# Reshaping an antibody against a DUF736 protein

The surface this antibody covers on its target, a DUF736 domain-containing protein, is built mostly of strands, with a few loop residues among them. Acidic, basic and hydrophobic side chains all share the patch.

Target sequence: MSAIGKFQSAGAEIVGEIYTIDIQLQNVRLVREENPANDDAPSHRIYAGRAEIGAAWTKASRENRPYLSLKLDDPSFKAPIFATLFQDEPGEYTLVWSRSRT

Starting antibody Fv: VH: QVQLVESGGGVVRPGRSLRLSCAASGFTFSDYRINWVRQAPGKGLEWVAYISRSSNFIYYRDSVKGRFTISRDDSKNTLYLQMNSLRTEDTAVYYCARARVERSGLFDPIAGMDVWGLGTTVTVSS VL: DIVMTQSPLSLSVTPGEPASISCRSSQSLLDLNGNYTLDWYLQKPGHSPQLLIYLTSKRASGVPDRFSGSGSGTEYTLKISRVEAEDVGVYYCMQTVKNSYTFGQGTKLEIK

Modelled complex:
């Protein structure tokens, strides 16, 4: 598992940065969906400046701890990036990625 | 018992530097976001900066960005404000203030600044 | 930055009478949980500020129940049901919705 971002609560948004070798983004914002179409719709949209670069879904771990599952996808990416945002400390979050095997 | 004590204020000329300290006692300092808030003579309160628990998130008001640096040393229970290139409009009483975090699930909000120091006075004049 | 505008800027109240202070924000203070992140502080003469209300309506520890807060969106109110002599000072609202926090300009409360 690799940390590829750090975020914090900023009232109505979660704001932070994403960093990989190829992707270094500042002021990335997770913005809550006001009216999701159904229970399967994302809970958040993800922006870097004007670009919508993905979406997030609220999930629960086996231990009933909530987290956000992120799908990052932009025309400049060769493939979508899937990552997990979890709360390390109150109001502070780490974005983690791991390589899927199967 | 819970206490914040500021120090390091003084009188300096414009363009000079000062370093403020805020010593914490009676609580687990590393568990809290800490703010600097200032008040010019006869004026209202003005937020200056905060530093997160981990020091991973640091924010400044625009008028001090690039001149002021907030930092913390959790081993000494101390918050710092390095103030460079001081201007006359920086003249104020400087308070440190502890931010309370309310547990509410995934998205824990900041629930006010519940502990304040007595302040330290900075005067910038020619 | 979010501009916080208080009214009135000065208030003179007879002891035992109610008081009301308004705070308006230039944009919504709604957070991720559906709360409005608006605080109220009192600065008594010669003292540091003290927290009265957080998250619009929650009283801080030790604050008498004659203080109450309400509001949503861009409009917020602090009410004192019966003003006492110890309530003299300057009242400030503050938002924490953005990472750059902002205070209102203050409301001075005096006793007639």
């Amino acid at each position: 598992m690799s940390a590829i971002g750090k975020f914090q609560s900023a009232g109505a948004e979660i704001v932070g940065e994403i960093y990989t070798i190829d992707i270094q983004l500042q002021n990335v914002r997770l913005v809550r969906e006001e009216n999701p179409a159904n229970d399967d719709a994302p809970s958040h949209r993800i922006y870097a400046g004007r670009a919508e670069i993905g979406a997030a879904w609220t999930k629960a771990s086996r231990e009933n701890r909530p987290y956000l599952s992120l799908k990052l996808d932009d025309p400049s990416f060769k493939a979508p990036i899937f990552a997990t945002l979890f709360q390390d400390e109150p109001g502070e979050y780490t974005l983690v990625w791991s390589r899927s095997r199967t | 018992q819970v206490q914040l004590v500021e120090s390091g204020g003084g009188v300096v000329r414009p363009g000079r530097s000062l370093r403020l300290s805020c010593a914490a006692s009676g609580f687990t300092f590393s568990d809290y976001r800490i703010n600097w808030v200032r008040q010019a003579p006869g004026k209202g309160l003005e937020w200056v900066a905060y530093i997160s628990r981990s020091s991973n998130f640091i924010y400044y008001r625009d008028s001090v960005k690039g001149r002021f640096t907030i930092s913390r040393d959790d081993s000494k229970n101390t918050l710092y404000l390095q103030m460079n290139s001081l201007r006359t409009e920086d003249t104020a009483v400087y308070y440190c203030a502890r931010a309370r975090v309310e547990r509410s699930g995934l998205f824990d909000p900041i629930a006010g600044m519940d502990v304040w120091g007595l302040g330290t006075t900075v005067t910038v004049s020619s | 930055d979010i501009v916080m505008t208080q009214s009135p800027l000065s208030l003179s109240v007879t002891p035992g009478e109610p008081a009301s202070i308004s705070c308006r924000s230039s944009q919504s203070l709604l957070d991720l949980n559906g709360n409005y992140t608006l605080d109220w502080y009192l600065q008594k003469p010669g003292h540091s500020p003290q927290l009265l209300i957080y998250l619009t309506s929650k009283r801080a520890s030790g604050v008498p129940d004659r203080f109450s807060g309400s509001g949503s969106g861009t409009e917020y109110t602090l009410k004192i049901s019966r003003v006492e002599a110890e309530d003299v000072g300057v009242y400030y609202c503050m938002q924490t919705v953005k990472n750059s926090y902002t205070f209102g300009q203050g409301t001075k409360l005096e006793i007639k």

Every structure here is predicted, and every binding outcome is computed from those models rather than measured. The prefixes H: and L: mark the antibody's heavy and light chains, each numbered sequentially, while unprefixed residues belong to the target. Each round tests replacements on the incumbent, the best design so far.

## Round 1

Problem: What does H:Tyr50→Phe do in CDR-H2?

Solution: It comes out behind in the prediction, so the starting design stays. Tyrosine hydrogen-bonds to Gln8, and phenylalanine lacks the hydroxyl to do so. That loss is a plausible cause, though the variant cannot be placed reliably on the target.

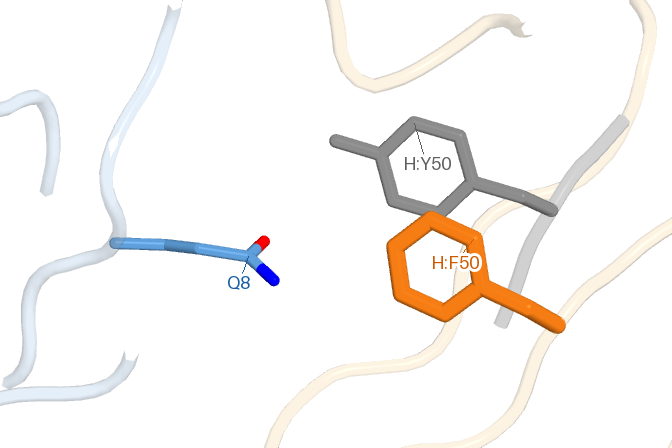
H:Tyr50→Phe beside Gln8, with the old side chain gray, the new one orange and the target blue. Each close-up shows one of several predicted models, with close polar atoms joined by dashes; a bond that most other predictions lack is treated as absent in the text.

## Round 2

Problem: How does H:Phe57→Tyr fare in CDR-H2?

Solution: It outperforms in silico and becomes the incumbent. Phenylalanine rests against Lys6, Phe7, Gln8 and Glu92. Tyrosine lies against Lys6, Asp88, Glu89 and Glu92, and hydrogen-bonds to Asp88.

Nearby, H:Ser52 and H:Ser54 gain hydrogen bonds to Glu89, and H:Arg53 to the Asp88 backbone. The benefit may come from the whole loop settling against this acidic stretch.

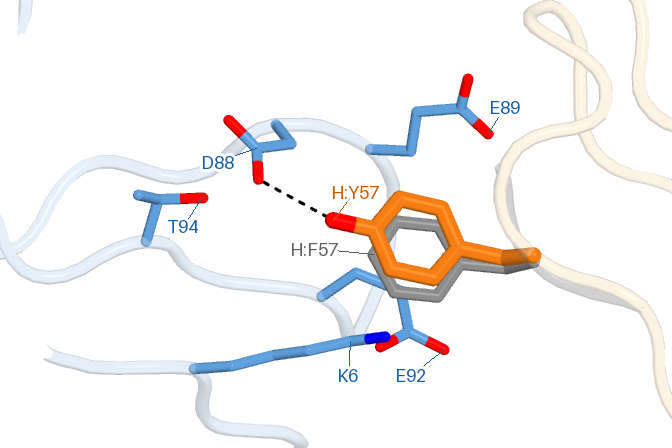
H:Phe57→Tyr near Lys6, Asp88, Glu89 and Glu92, with the old binder laid onto the new pose.

## Round 3

Problem: What follows from H:Ser52→Met in the same loop?

Solution: It is expected to reduce affinity sharply and is dropped. Serine hydrogen-bonds to Glu89, whereas the methionine variant has no trustworthy pose. A long, nonpolar side chain probably suits this polar spot poorly.

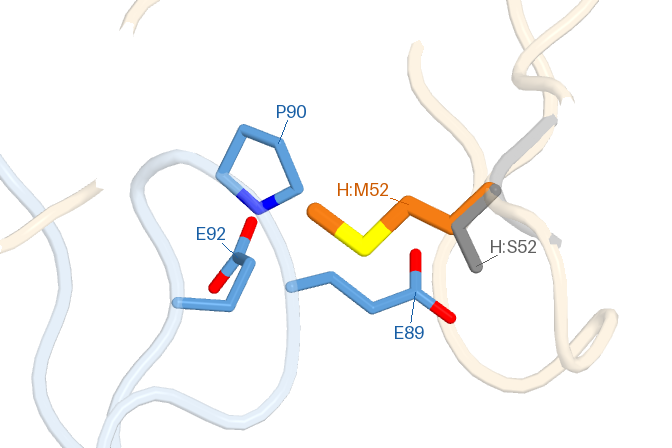
H:Ser52→Met laid onto the earlier pose, near Glu89, Pro90 and Glu92.

## Round 4

Problem: Where does H:Tyr57→Lys rank?

Solution: It is far inferior by the score, so tyrosine stays. The ring packs across Lys6 and the acidic stretch and bonds to Asp88; with lysine, no dependable complex emerges. Positive charge might seem apt beside carboxylates, but it apparently cannot substitute for a broad aromatic face.

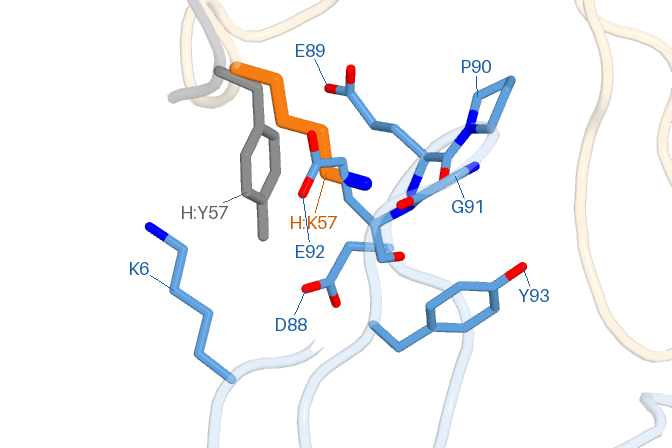
H:Tyr57→Lys laid onto the earlier pose, near Lys6, Asp88, Glu89 and Glu92.

## Round 5

Problem: What comes of H:Phe107→Trp + H:Ile110→Val + L:Leu32→Ile, spanning CDR-H3 and CDR-L1?

Solution: The set comes out ahead in the prediction and is carried forward. H:Phe107 contacts Ile14, Leu68 and Tyr93, while the larger tryptophan spreads over Pro66, Tyr67, Leu68, Gln87 and Tyr93. H:Val110 keeps isoleucine's contact with Pro90. L:Ile32 retains Ala12 and Ile14, trading contacts with Glu13, Arg32 and Tyr93 for a backbone hydrogen bond with Gly11.

Elsewhere, Glu89 gains a salt bridge to H:Arg33 and loses its bonds to H:Ser52 and H:Ser54. Broader packing may contribute, but no single replacement can take the credit.

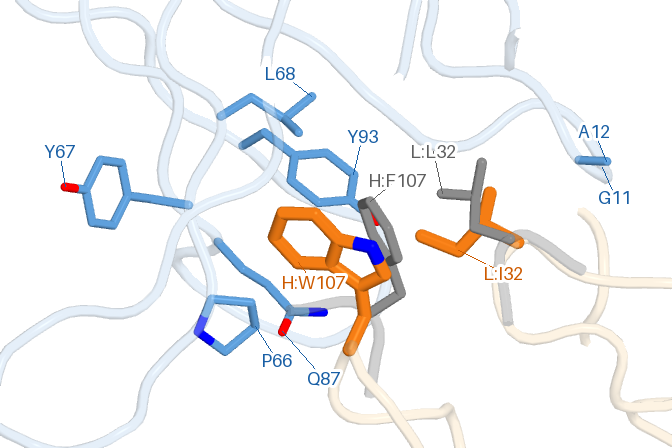
L:Leu32→Ile and H:Phe107→Trp with Gly11, Ala12, Pro66, Tyr67, Leu68, Gln87 and Tyr93.

## Round 6

Problem: What is the effect of H:Asp108→Ser in CDR-H3?

Solution: It is expected to hurt, and aspartate remains. Both residues bond to Gln87 through their backbone, but only aspartate forms a salt bridge with Arg65. Losing that charge pairing likely explains the cost, and H:Arg103 also stops touching Arg65.

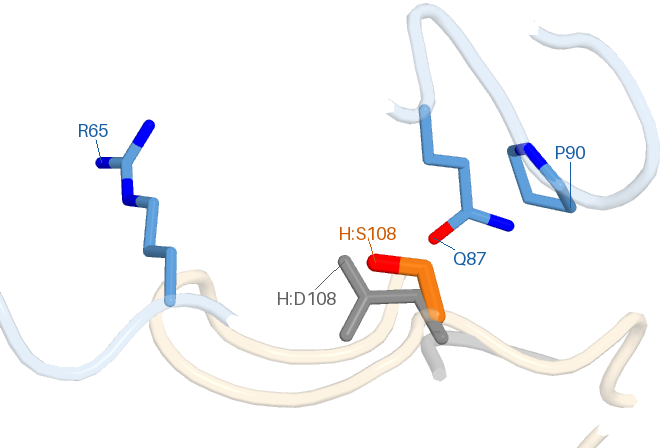
H:Asp108→Ser with Arg65, Gln87 and Pro90.

## Round 7

Problem: How does H:Tyr59→Ile in CDR-H2 compare?

Solution: It is roughly level by the score, so the incumbent holds. Tyrosine hydrogen-bonds to Gln8 and Glu92, while isoleucine only grazes Gln8. New contacts, from L:Val97 to Gly11 and from L:Lys98 to Ala10, may offset the loss.

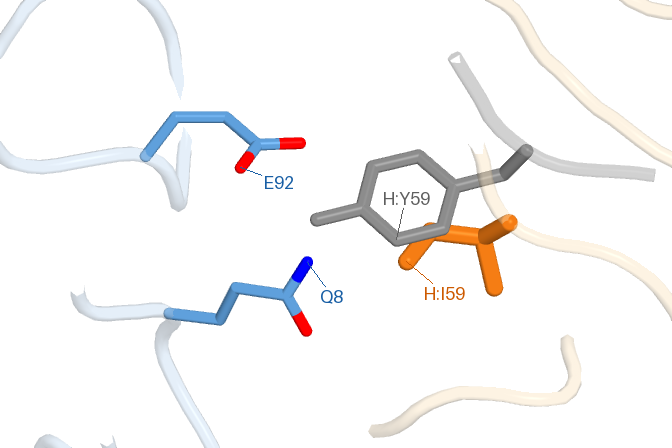
H:Tyr59→Ile with Gln8 and Glu92.

## Round 8

Problem: What happens with H:Val110→Tyr in CDR-H3?

Solution: It underperforms badly in silico and is set aside. Tyrosine keeps valine's contact with Pro90 and even adds a hydrogen bond to Glu89, so the contacts do not explain the result. Its bulk may strain the loop.

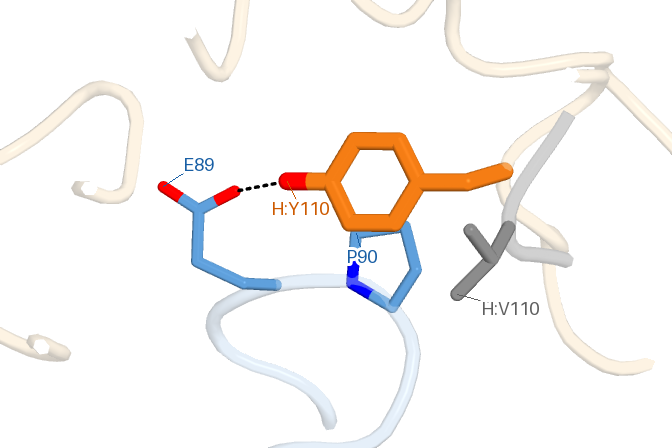
H:Val110→Tyr with Glu89 and Pro90.

## Round 9

Problem: How does H:Arg33→Phe + H:Tyr57→Met + L:Leu30→Trp fare, across CDR-H1, CDR-H2 and CDR-L1?

Solution: It falls far behind in the prediction, and none is kept. In the incumbent, H:Arg33 pairs with Glu89, H:Tyr57 bonds to Asp88, and L:Leu30 brushes Gly11 and Ala12. The variant's placement is uncertain. Removing polar partners of the acidic stretch could be responsible, but the effects cannot be separated.

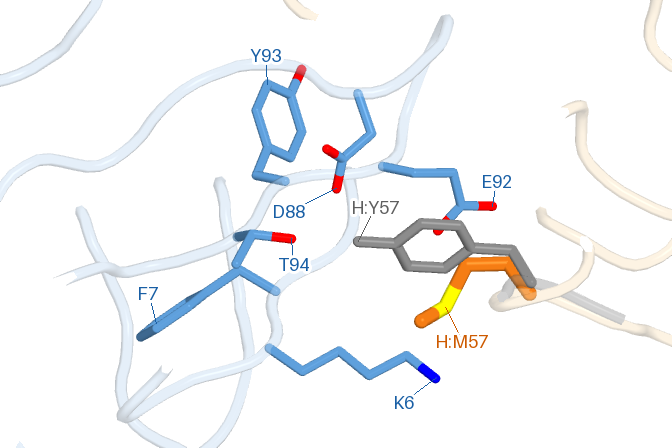
H:Tyr57→Met laid onto the earlier pose, near Lys6, Asp88, Glu92 and Thr94.

## Round 10

Problem: What does H:Trp107→Val do in CDR-H3?

Solution: It is expected to reduce affinity, so tryptophan stays. The indole covers Pro66, Tyr67, Leu68, Gln87 and Tyr93, whereas valine merely skims Ser9, Gln87, Gly91 and Tyr93. Neighboring H:Leu106 picks up Tyr67 and Leu68, seemingly too little compensation, and the salt bridge from H:Arg33 to Glu89 disappears.

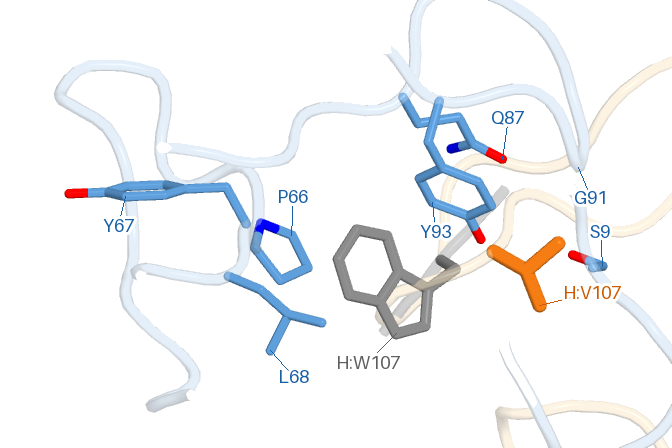
H:Trp107→Val with Pro66, Tyr67, Leu68, Gln87 and Tyr93.

## Round 11

Problem: Where does L:Lys98→Thr in CDR-L3 rank?

Solution: It is superior by the score and joins the incumbent. A long, positive side chain gives way to a short, neutral one. Neither touches the target consistently, so the contacts leave this gain unexplained.

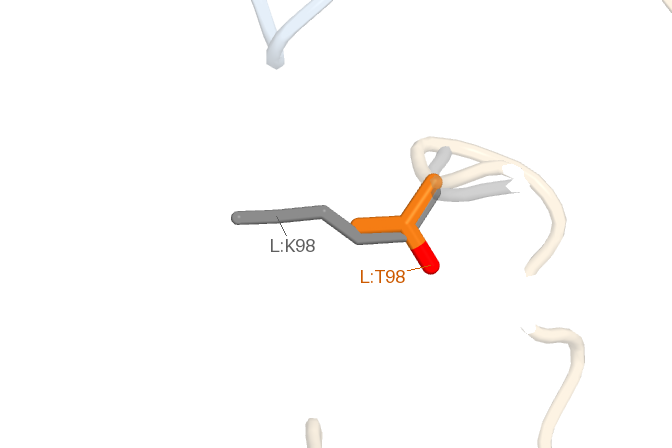
L:Lys98→Thr, with no target residue close enough to draw.

## Round 12

Problem: What follows from H:Arg33→His in CDR-H1?

Solution: It is expected to hurt severely and is discarded. Arginine forms a salt bridge with Glu89 and a hydrogen bond to the Pro90 backbone. With histidine, the model finds no convincing arrangement. Being shorter and mostly neutral, histidine probably lacks the reach and charge for this job.

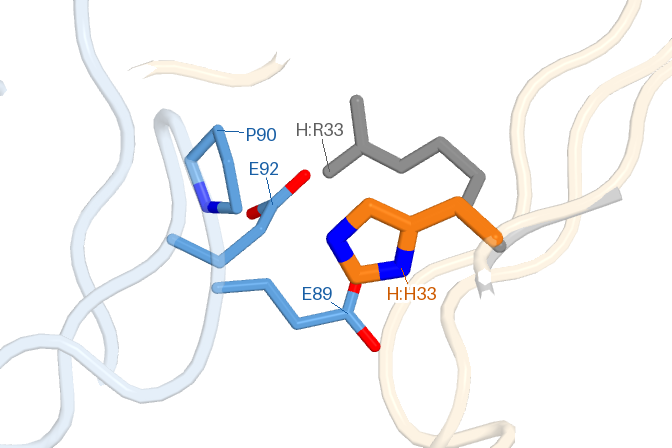
H:Arg33→His laid onto the earlier pose, near Glu89, Pro90 and Glu92.

## Round 13

Problem: How does H:Asp108→Thr compare?

Solution: It underperforms in silico, leaving aspartate in place. The backbone bond to Gln87 survives, but the Arg65 salt bridge goes, as does a bond from H:Tyr50 to Glu92. As with serine, a neutral hydroxyl seems a poor stand-in for the carboxylate.

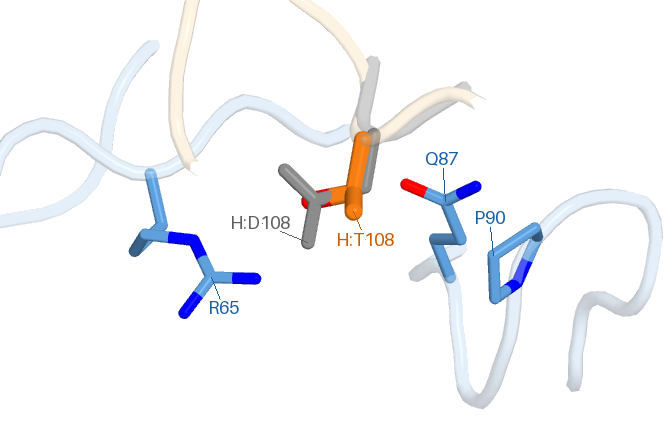
H:Asp108→Thr with Arg65, Gln87 and Pro90.

## Round 14

Problem: What is the effect of H:Pro109→Ile in CDR-H3?

Solution: It is expected to enhance affinity greatly and is adopted. Both residues make only glancing contact with Pro90. Around them, H:Ser52 and H:Tyr57 gain packing against Glu89, and H:Val101 against Pro90, while hydrogen bonds from H:Tyr50 to Glu92 and H:Tyr57 to Thr94 vanish. Proline restricts the backbone, so replacing it may let the loops settle more closely.

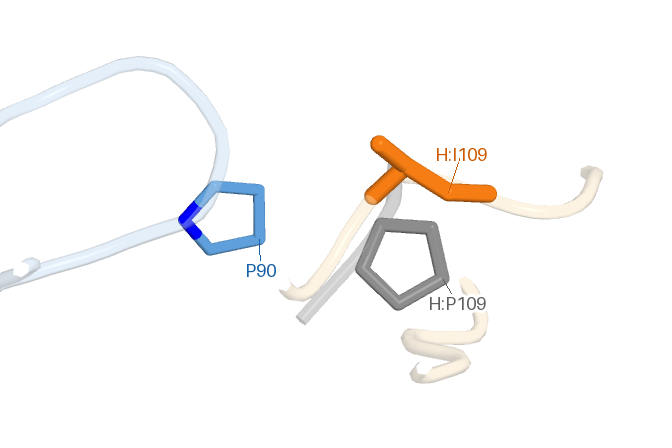
H:Pro109→Ile beside Pro90.

## Round 15

Problem: What comes of H:Tyr57→His + H:Asp108→His + L:Ile32→Arg?

Solution: The combination is far inferior by the score, and the incumbent stands. Beforehand, H:Tyr57 bonds to Asp88, the H:Asp108 backbone bonds to Gln87, and L:Ile32 nestles against Ala12, Glu13 and Ile14. Afterward, the pose is too uncertain to read. The new arginine might be repelled by the target's Arg32, but any of the replacements could be responsible.

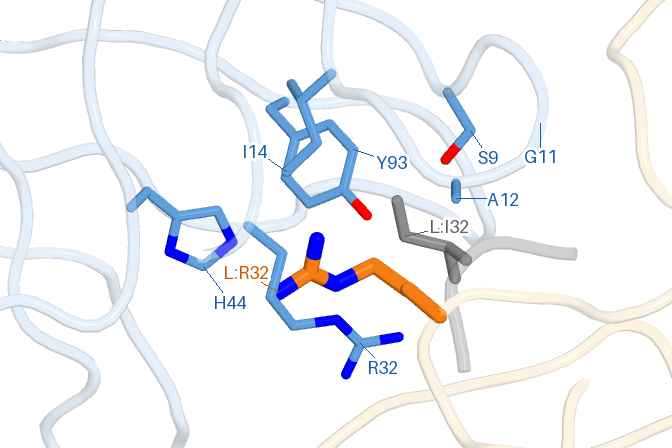
L:Ile32→Arg with the target's Gly11, Ala12, Ile14 and Arg32.

## Round 16

Problem: What happens with H:Tyr57→Phe on the current incumbent?

Solution: It about ties in the prediction, so tyrosine is retained. Phenylalanine still lies against Asp88, Glu89 and Glu92, though it loses the Lys6 contact and the Asp88 hydrogen bond. H:Arg53 also releases the Asp88 backbone. Read alongside rounds 2 and 4, this suggests that the ring matters most and the hydroxyl's value depends on the surrounding design.

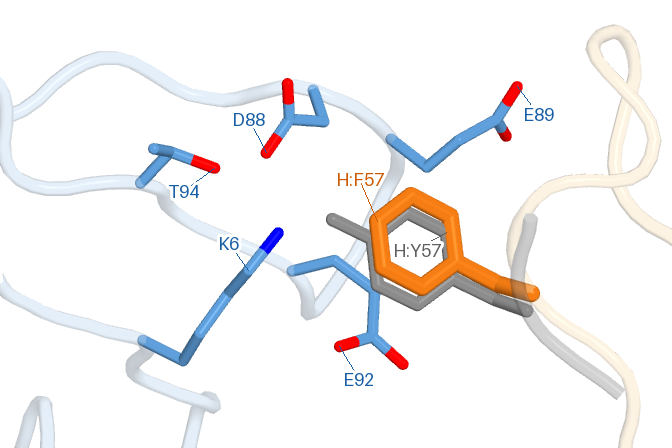
H:Tyr57→Phe with Lys6, Asp88, Glu89, Glu92 and Thr94.

## Round 17

Problem: How does H:Trp107→Asn fare?

Solution: It comes out far behind in the prediction and is not kept. Tryptophan spans Ile14, Pro66, Tyr67, Leu68, Gln87 and Tyr93, while asparagine offers only a hydrogen bond to the Gly91 backbone. H:Leu106 again takes up Tyr67 and Leu68, but a small polar residue presumably leaves this largely hydrophobic patch poorly covered.

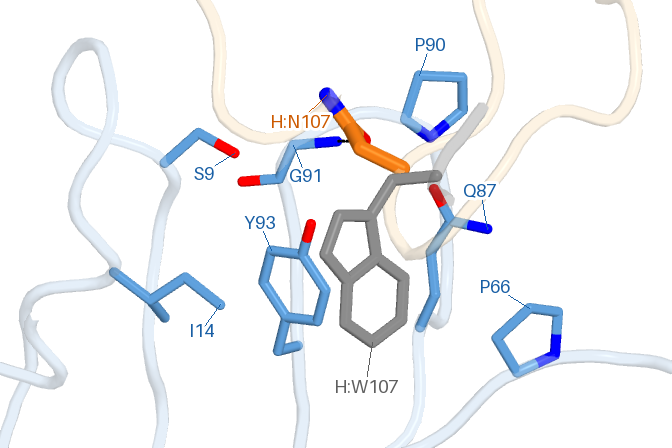
H:Trp107→Asn with Ile14, Pro66, Gln87, Gly91 and Tyr93.

## The resulting design

The best design overall is the incumbent from round 14, far ahead of the start in the prediction. It carries H:Phe57→Tyr + H:Phe107→Trp + H:Pro109→Ile + H:Ile110→Val + L:Leu32→Ile + L:Lys98→Thr.

Its sequence: VH: QVQLVESGGGVVRPGRSLRLSCAASGFTFSDYRINWVRQAPGKGLEWVAYISRSSNYIYYRDSVKGRFTISRDDSKNTLYLQMNSLRTEDTAVYYCARARVERSGLWDIVAGMDVWGLGTTVTVSS VL: DIVMTQSPLSLSVTPGEPASISCRSSQSLLDINGNYTLDWYLQKPGHSPQLLIYLTSKRASGVPDRFSGSGSGTEYTLKISRVEAEDVGVYYCMQTVTNSYTFGQGTKLEIK

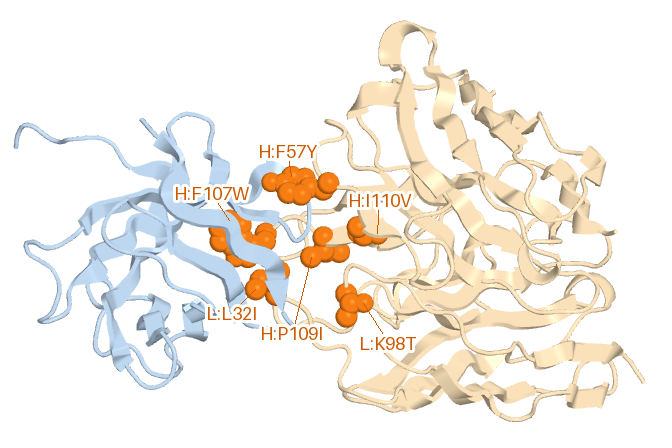
The final complex, with the target pale blue, the binder pale orange and side chains that differ from the start as orange spheres.

## What this target wants

Along the acidic stretch from Asp88 to Glu92, the predictions favor a long, positive side chain at H:33, a small polar one at H:52 and an aromatic ring at H:57, where tyrosine matches or beats phenylalanine. H:Arg53 adds a modelled salt bridge to Glu89.

Over Pro66, Tyr67, Leu68 and Tyr93, they favor a large aromatic at H:107. Further along that loop, they prefer aspartate at H:108, although its Arg65 salt bridge is absent from the final model, then isoleucine over proline at H:109 and a compact aliphatic residue at H:110, against Pro90. In the light chain, aliphatic L:Ile32 covers Ala12 through Ile14, and threonine is preferred to lysine at L:98 without steady contact.

The predictions argue against shrinking H:107, adding bulk at H:52 or H:110, putting lysine at H:57, or removing the charge at H:33 or H:108. At least in the starting design, they also favor keeping the H:Tyr50 hydroxyl.